# Recognizing a helix and loop on a peptidoglycan-binding domain

Exposed hydrophobic side chains gain from being covered, while charged groups and backbone amides give up water at a cost unless they find new partners. The site studied here, on a peptidoglycan-binding domain-containing protein from an unclassified Streptomyces, set both kinds of chemistry side by side. All structures and outcomes below were computed, and none was tested experimentally.

Target sequence: ALAQGADPDGAGTLREGDSGAEVADLQERLLRIPDVYAHGATDGRYDTVLTEAVARFQLWYGIRGDESGVYGDDTRRDLESRTATAG

Starting 74-residue minibinder: SKKDEKAIKAARRILRKGNVPVPRLEKMKKRYEEMKEAAEGDPEDVEYYEKMIEIVEEAIEKAKKREAEEAAAQ

This is the structural model for those sequences.
Amino acid sequence: ALAQGADPDGAGTLREGDSGAEVADLQERLLRIPDVYAHGATDGRYDTVLTEAVARFQLWYGIRGDESGVYGDDTRRDLESRTATAG
Amino acid sequence: SKKDEKAIKAARRILRKGNVPVPRLEKMKKRYEEMKEAAEGDPEDVEYYEKMIEIVEEAIEKAKKREAEEAAAQ
């Protein structure tokens, strides 16, 4: 089986070049946000398109605690809050 | 900081390209204005938010001009 848990933090920071189920979850959540990841793939690959989508999300909602284009703790917390099942 | 510089570059790139509607841009501006006020007393934070506000204001001006030109052409 592929080493899907090769992310050193497990549920930690994701960035360009990463892959796996956590990246696919990020992609699926971003599709729910208006005009951030239009026509985006959910293939679990953190490519340049996803990097720009994360940067766009951070810009729209004023998230500053993570590097632009990097899905860190602040970005994850905000995105997960907006895409909780009741939302 | 280097993180802030990357965010500023991204904002310029994204908003210069985009057809972002004026209401969305105005909401963004309001968010950054609130963050700037909350950062009072921290000059690096205030400067960052001022730059972001300037970028959003330029985008608003361009979007309003584009919308006015489209309305006049109808």
């Amino acid at each position: 089986a592929l080493a899907q848990g090769a992310d050193p933090d497990g549920a930690g920071t994701l960035r360009e070049g990463d892959s796996g189920a956590e990246v696919a979850d990020l992609q699926e959540r971003l599709l729910r946000i208006p005009d951030v990841y239009a026509h985006g793939a959910t293939d679990g690959r953190y490519d340049t398109v996803l990097t720009e989508a994360v940067a766009r999300f951070q810009l729209w909602y004023g998230i500053r605690g993570d590097e632009s284009g990097v899905y860190g703790d602040d970005t994850r917390r905000d995105l997960e809050s907006r895409t909780a099942t009741a939302g | 900081s280097k993180k802030d510089e990357k965010a500023i570059k991204a904002a310029r790139r994204i908003l210069r390209k985009g057809n972002v509607p004026v209401p969305r841009l105005e909401k963004m501006k309001k968010r950054y204005e609130e963050m700037k006020e909350a950062a009072e007393g921290d000059p690096e934070d205030v400067e960052y938010y001022e730059k972001m506000i300037e970028i959003v204001e330029e985008a608003i001006e361009k979007a309003k001009k584009r919308e006015a030109e489209e309305a006049a052409a109808q």

The target offered a helix bearing L59 and W60, followed by a loop that included R64 and E67. The binder met it with three helices. Each design was made from the best one so far, called the parent, and compared with it.

## K3->R

Binder K3, in helix 1, hydrogen-bonded to the backbone of target G65 and lay against E67. According to the prediction, the K3->R variant bound about as well as the parent, and it was not kept. Arginine preserved the hydrogen bond and spread over target G65, D66 and E67. Either long, basic donor apparently served.

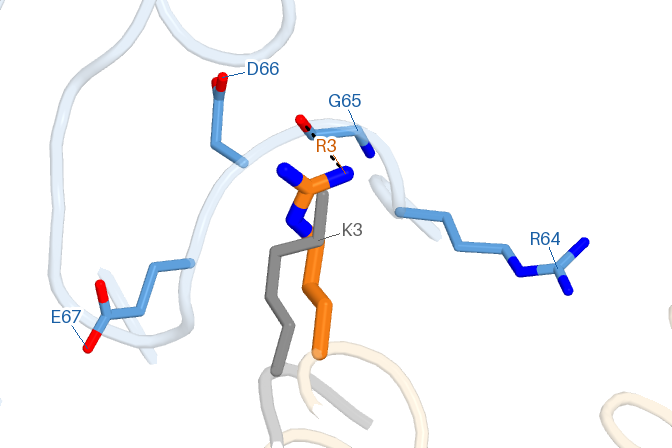
K3->R beside target G65, D66 and E67, with the old side chain gray, the new one orange and target residues blue. Here and below, any dashes link polar atoms that lie close in one sampled model; the text follows the consensus of the predictions, so the two can differ.

## R31->D

In binder helix 2, R31 hydrogen-bonded to the backbone of target W60, touched Y61 and sat near the like charge of R82. Following R31->D, predicted binding was about as strong as before, so the parent stayed. Aspartate made no lasting target contact. The arginine's contacts may have been worth little, or offset by repulsion.

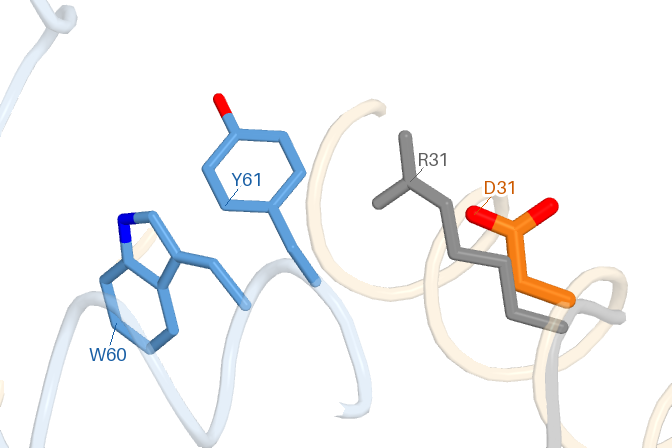
R31->D near target W60 and Y61.

## D45->Q

Binder D45, in helix 3, rested against target R64 in a salt bridge. Versus the parent, D45->Q was predicted to bind about equally well and was set aside. Glutamine still touched the arginine without pairing charges, suggesting that this bridge brought little net gain.

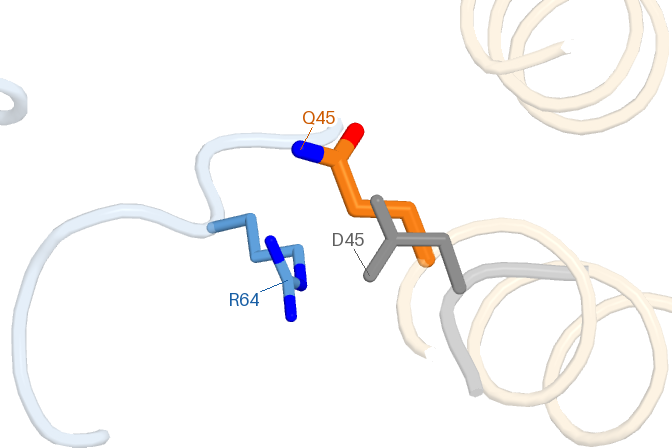
D45->Q beside target R64.

## A73->K

Binder A73, near the end of helix 3, had no steady contact with the target. Once A73->K was introduced, the modelled interaction persisted essentially unaltered, and the parent was retained. Lysine found no partner either, as suited a position away from the interface.

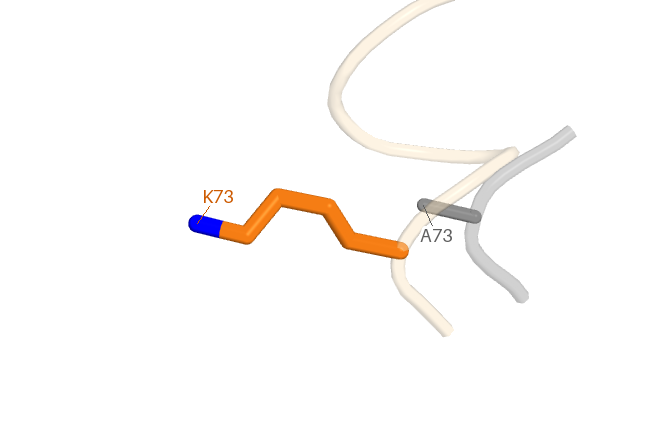
A73->K, with no target residue close enough to be drawn.

## R31->K

This design returned to binder R31, with its bond to the target W60 backbone and its contact with Y61. R31->K yielded a binder predicted to be roughly equivalent to the parent and was not adopted. Lysine kept only the Y61 contact. As with aspartate, the hydrogen bond seemed dispensable.

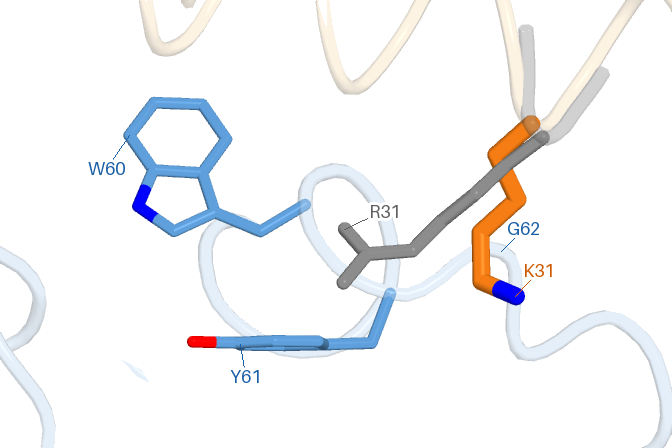
R31->K near target W60, Y61 and G62.

## K6->L + E44->K + Y49->V

Binder K6, in helix 1, formed a salt bridge with target E67, while binder E44 and Y49, in helix 3, grazed target R64. The variant was predicted to bind much like the parent, which remained in place. On the binder, L6 lay against target E67, K44 still brushed R64, V49 lost touch, and K17 came near the like charge of target R56. Packing may have replaced the bridge, although opposing effects could have cancelled.

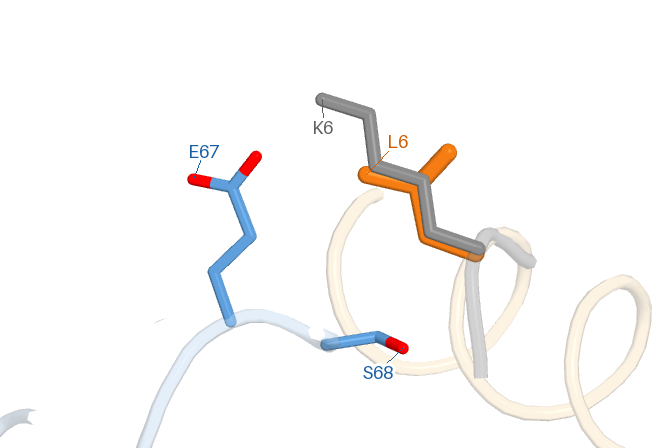
K6->L beside target E67 and S68.

## D45->S

Binder D45 still held its salt bridge to target R64. Following D45->S, the binder was predicted to bind more strongly, and this design became the parent. Serine hydrogen-bonded to the arginine. Since neutral glutamine had brought no gain, removing the charge was an insufficient explanation. A short hydroxyl side chain probably fitted better, while binder D4 still offered the arginine a counter-charge.

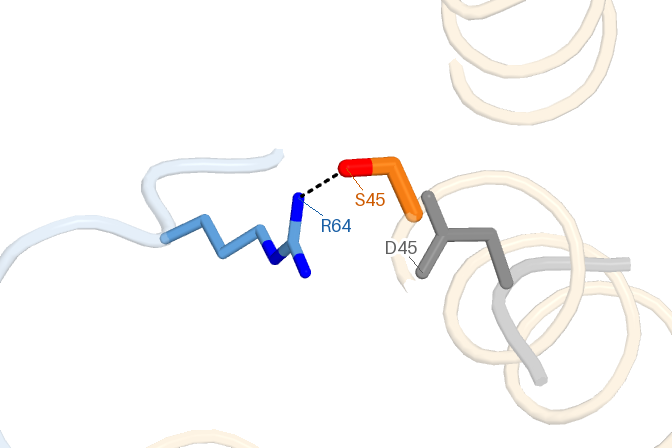
D45->S beside target R64.

## A10->L + L15->M + Y48->L

In binder helix 1, A10 skimmed target S68 and L15 rested on L59. In helix 3, Y48 lay against target R64. Versus the parent, the combination was predicted to bind far worse and was dropped. No reliable bound arrangement emerged, so the new contacts could not be read, nor the loss assigned to any one swap.

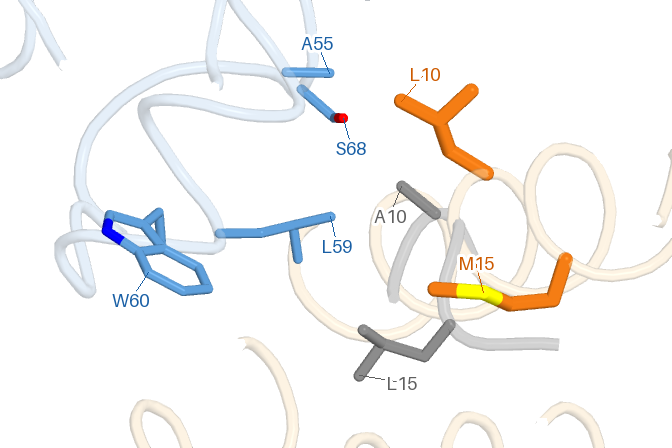
A10->L and L15->M, with target A55, L59, W60 and S68.

## A10->V + P23->A + E69->A

Binder A10 only brushed target S68, and binder P23 (helix 2) and E69 (helix 3) had no steady target contacts. Once these swaps were introduced, the modelled interaction strengthened, and all three were carried forward. Valine settled against target S68, while neither new alanine touched the target. Valine may have filled a small gap, and alanine may have favored the helices, but the contributions were not separated.

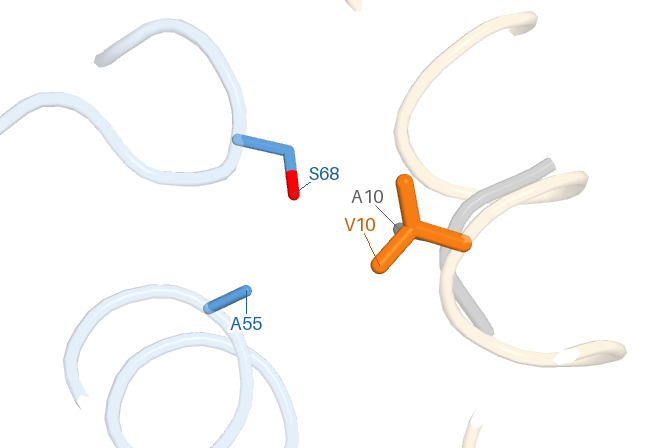
A10->V near target A55 and S68.

## D4->K + R31->V + Y32->F

Binder D4, in helix 1, paired with target R64. In helix 2, R31 bonded to the target W60 backbone, and Y32 bonded to the L59 backbone and covered G62. Together the swaps yielded a far looser binder in the prediction and were discarded. The complex could not be placed with confidence. Putting a positive charge near target R64 and removing the tyrosine hydroxyl were both plausible causes, whereas binder position 31 had tolerated other swaps.

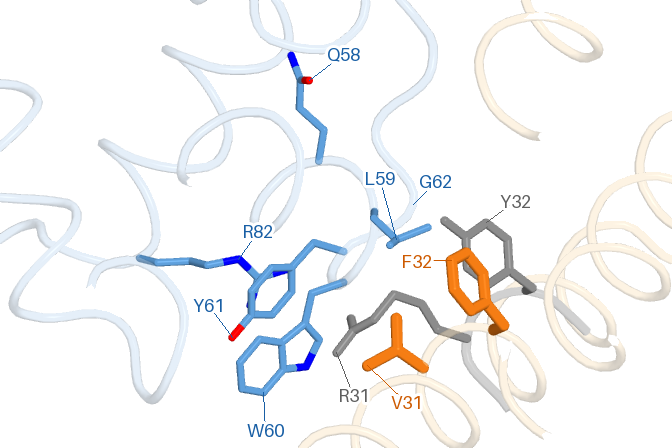
R31->V and Y32->F, with target L59, W60, Y61, G62 and R82.

## K6->R

In the current parent, binder K6 lay across target E67 and S68 and formed a salt bridge with E67. According to the prediction, K6->R bound worse, so lysine stayed. Arginine hardly reached the glutamate despite its matching charge. Leucine had been tolerated here in an earlier combination, so a close fit may have mattered more than charge.

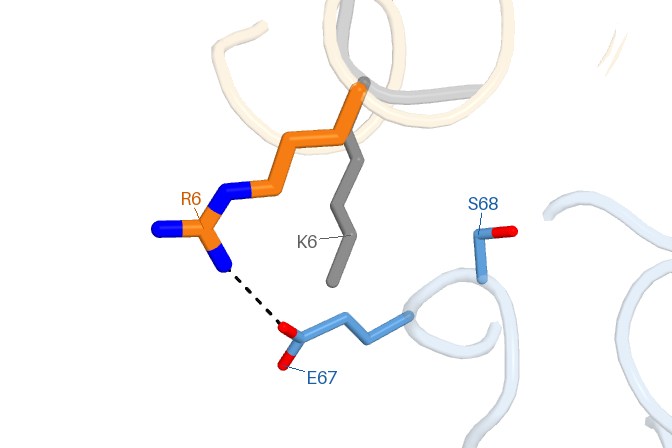
K6->R beside target E67 and S68.

## K3->H + K6->Y + M28->W

Binder K3 bonded to the target G65 backbone, K6 engaged E67 and S68, and M28, in helix 2, covered L59 and W60. Following the three swaps, predicted binding was much weaker, and the parent was kept. The model gave no trustworthy binding mode. Rigid rings may have fitted poorly where flexible chains had lain, though no single swap could be blamed.

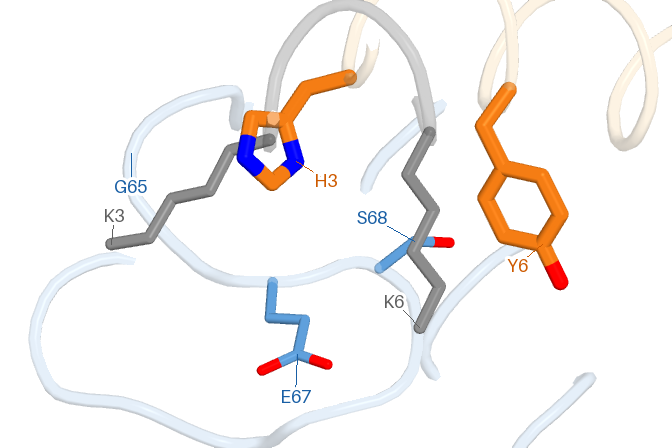
K3->H and K6->Y, with target G65, E67 and S68.

## L15->M

Binder L15 rested on target L59. Versus the parent, L15->M alone was predicted to bind worse and was rejected. Methionine touched the same residue, so the contacts did not explain the loss. Branched leucine may have packed more snugly than the more flexible chain.

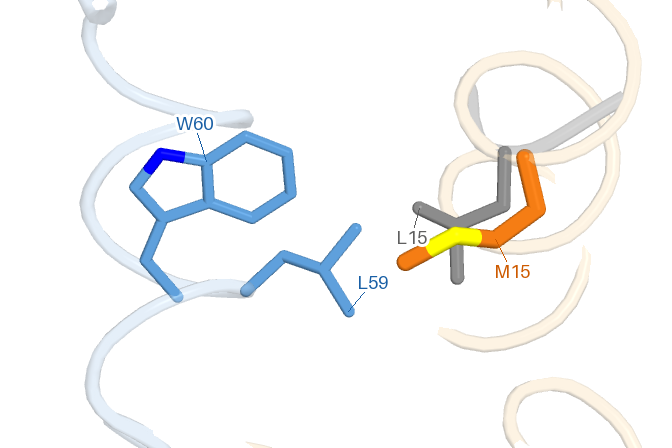
L15->M beside target L59 and W60.

## A11->W

Binder A11, in helix 1, set its methyl group against target L59. Once A11->W was introduced, the modelled interaction weakened sharply, and alanine was retained. Tryptophan reached target A55, Q58, L59 and S68, but the salt bridges from binder K6 to target E67 and from binder R13 to target E52 disappeared. The ring probably wedged the helix away, gaining local contact at its neighbors' expense.

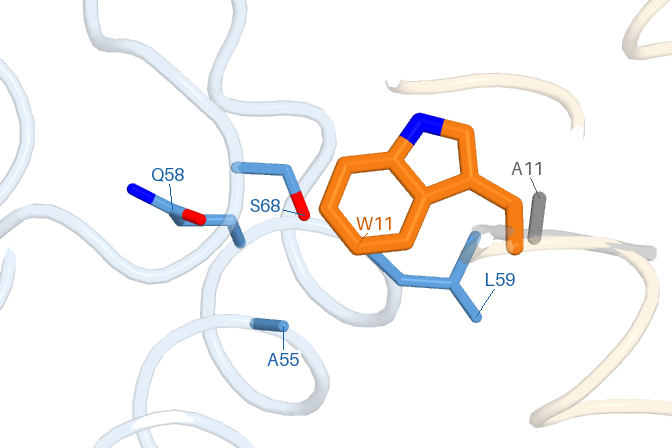
A11->W among target A55, Q58, L59 and S68.

## R13->Y + R24->I + Y32->Q

Binder R13, in helix 1, paired with target E52. In helix 2, R24 engaged target D35, W60 and the P34 backbone, while Y32 engaged the L59 backbone and G62. These swaps yielded a binder predicted to be far looser and were not kept. Y13 lost contact, I24 retained only target W60, and Q32 scarcely met L59 and G62. Binder M35 also left target G62, although binder Y49 gained contact with R64. The combined loss of polar links probably accounted for the decline.

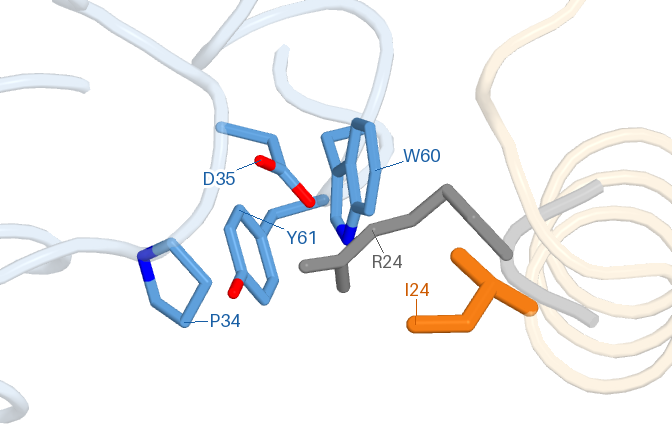
R24->I near target P34, D35, W60 and Y61.

## D4->W

Binder D4 formed a salt bridge with target R64. According to the prediction, the D4->W variant bound far worse, and the parent stood. Tryptophan lay on the arginine and binder Y32 gained packing on target L59, but binder K3 lost its bond to target G65 and K6 its packing on E67. Lost charge pairing and added bulk likely both unsettled this end of helix 1.

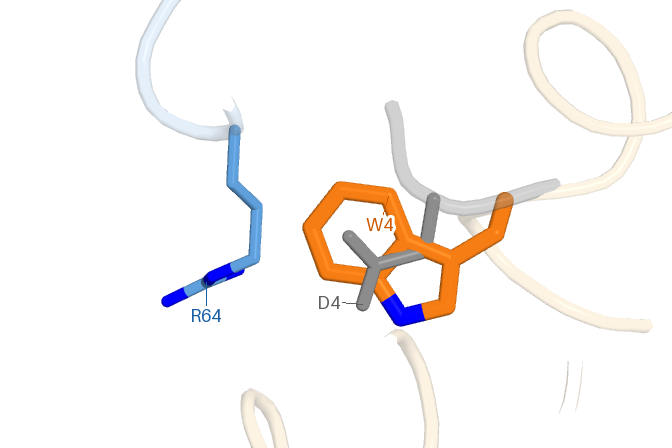
D4->W beside target R64.

## Y32->H

Binder Y32 hydrogen-bonded to the target L59 backbone and covered G62. Following Y32->H, predicted binding was about as strong as before, and tyrosine stayed. Histidine kept both interactions and also packed against L59. Binder Y49 gained contacts with target G62 and R64, while binder R31 lost its backbone bond and M35 its G62 contact. A ring bearing a donor appeared sufficient, with the surrounding changes roughly balancing.

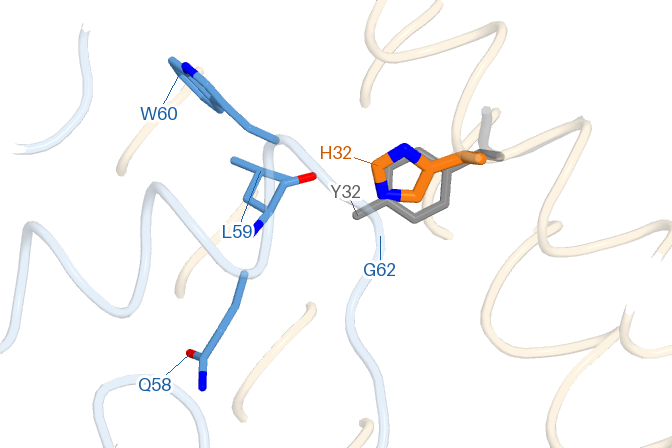
Y32->H near target L59, W60 and G62.

## G18->E

Binder G18, in the loop after helix 1, had no steady target contact. Versus the parent, G18->E was predicted to bind better and became the new parent. Glutamate lay along target R56 and formed a salt bridge with it. The gain probably came from supplying a complementary charge where there had been no side chain to displace.

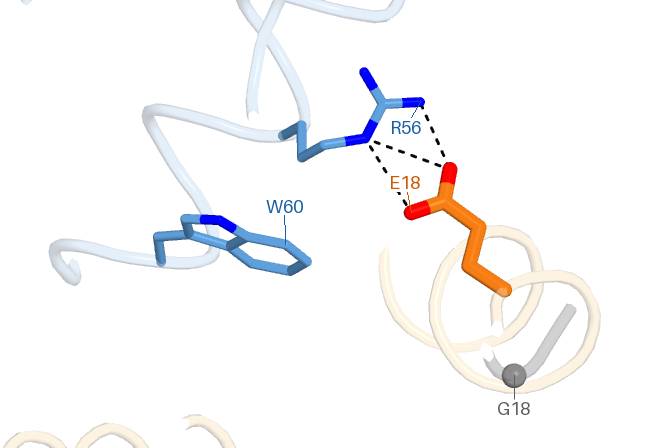
G18->E near target R56 and W60.

## I14->W

Binder I14, in helix 1, nestled among target A55, L59 and W60. Once I14->W was introduced, the modelled interaction weakened greatly, so isoleucine remained. Tryptophan touched target R56 and L59 but lost A55 and W60, and binder K6 lost a hydrogen bond to the target S68 backbone. The ring was probably too large for the space isoleucine had filled.

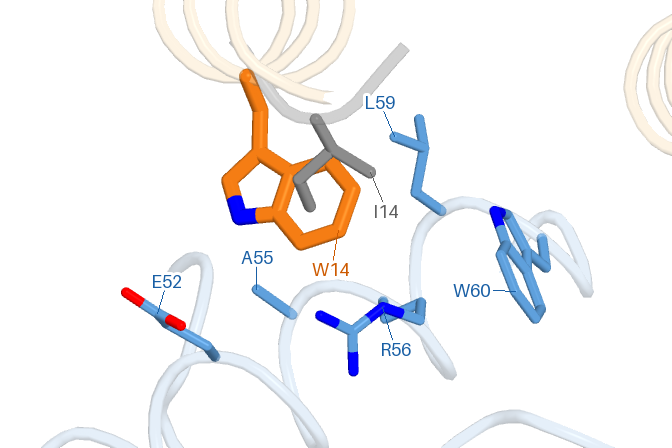
I14->W among target A55, R56, L59 and W60.

## The resulting binder

The best design carried D45->S + A10->V + P23->A + E69->A + G18->E. It was predicted to bind far better than the starting design, with a confidently modelled interface.

Final sequence: SKKDEKAIKVARRILRKENVPVARLEKMKKRYEEMKEAAEGDPESVEYYEKMIEIVEEAIEKAKKREAAEAAAQ

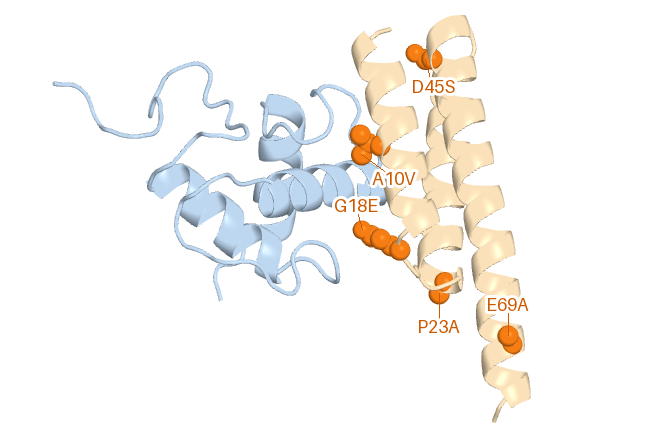
The whole final complex, with the target pale blue, the binder pale orange and side chains that differ from the start as orange spheres.

## What the predictions favored

At the center, the predictions favored a close hydrophobic fit over target L59 and W60, supplied by binder A11, I14, L15, V20 and M28. Position 11 did best small, and positions 14 and 15 with branched aliphatic side chains. A ring with a hydrogen-bond donor, tyrosine or histidine, suited position 32 beside the target L59 backbone. Valine at binder position 10 added contact with target S68, although it was only tried in combination.

Around that center, the favored design matched the target's polar groups. Target R64 took an aspartate at binder position 4 and a short hydroxyl at 45, with binder Y48 alongside. Target R56 took a glutamate at 18. Binder K6, R13 and R24 met target E67, E52 and D35, though the two arginines were never changed alone. Lysine or arginine served at binder position 3, while 31 and 73 tolerated the single swaps tried.

The predictions argued against tryptophan at binder positions 4, 11 and 14, against removing several polar links at once, and against assuming that similar residues were interchangeable, as K6->R and L15->M showed. Added contact was favored only where it left the surrounding fit intact.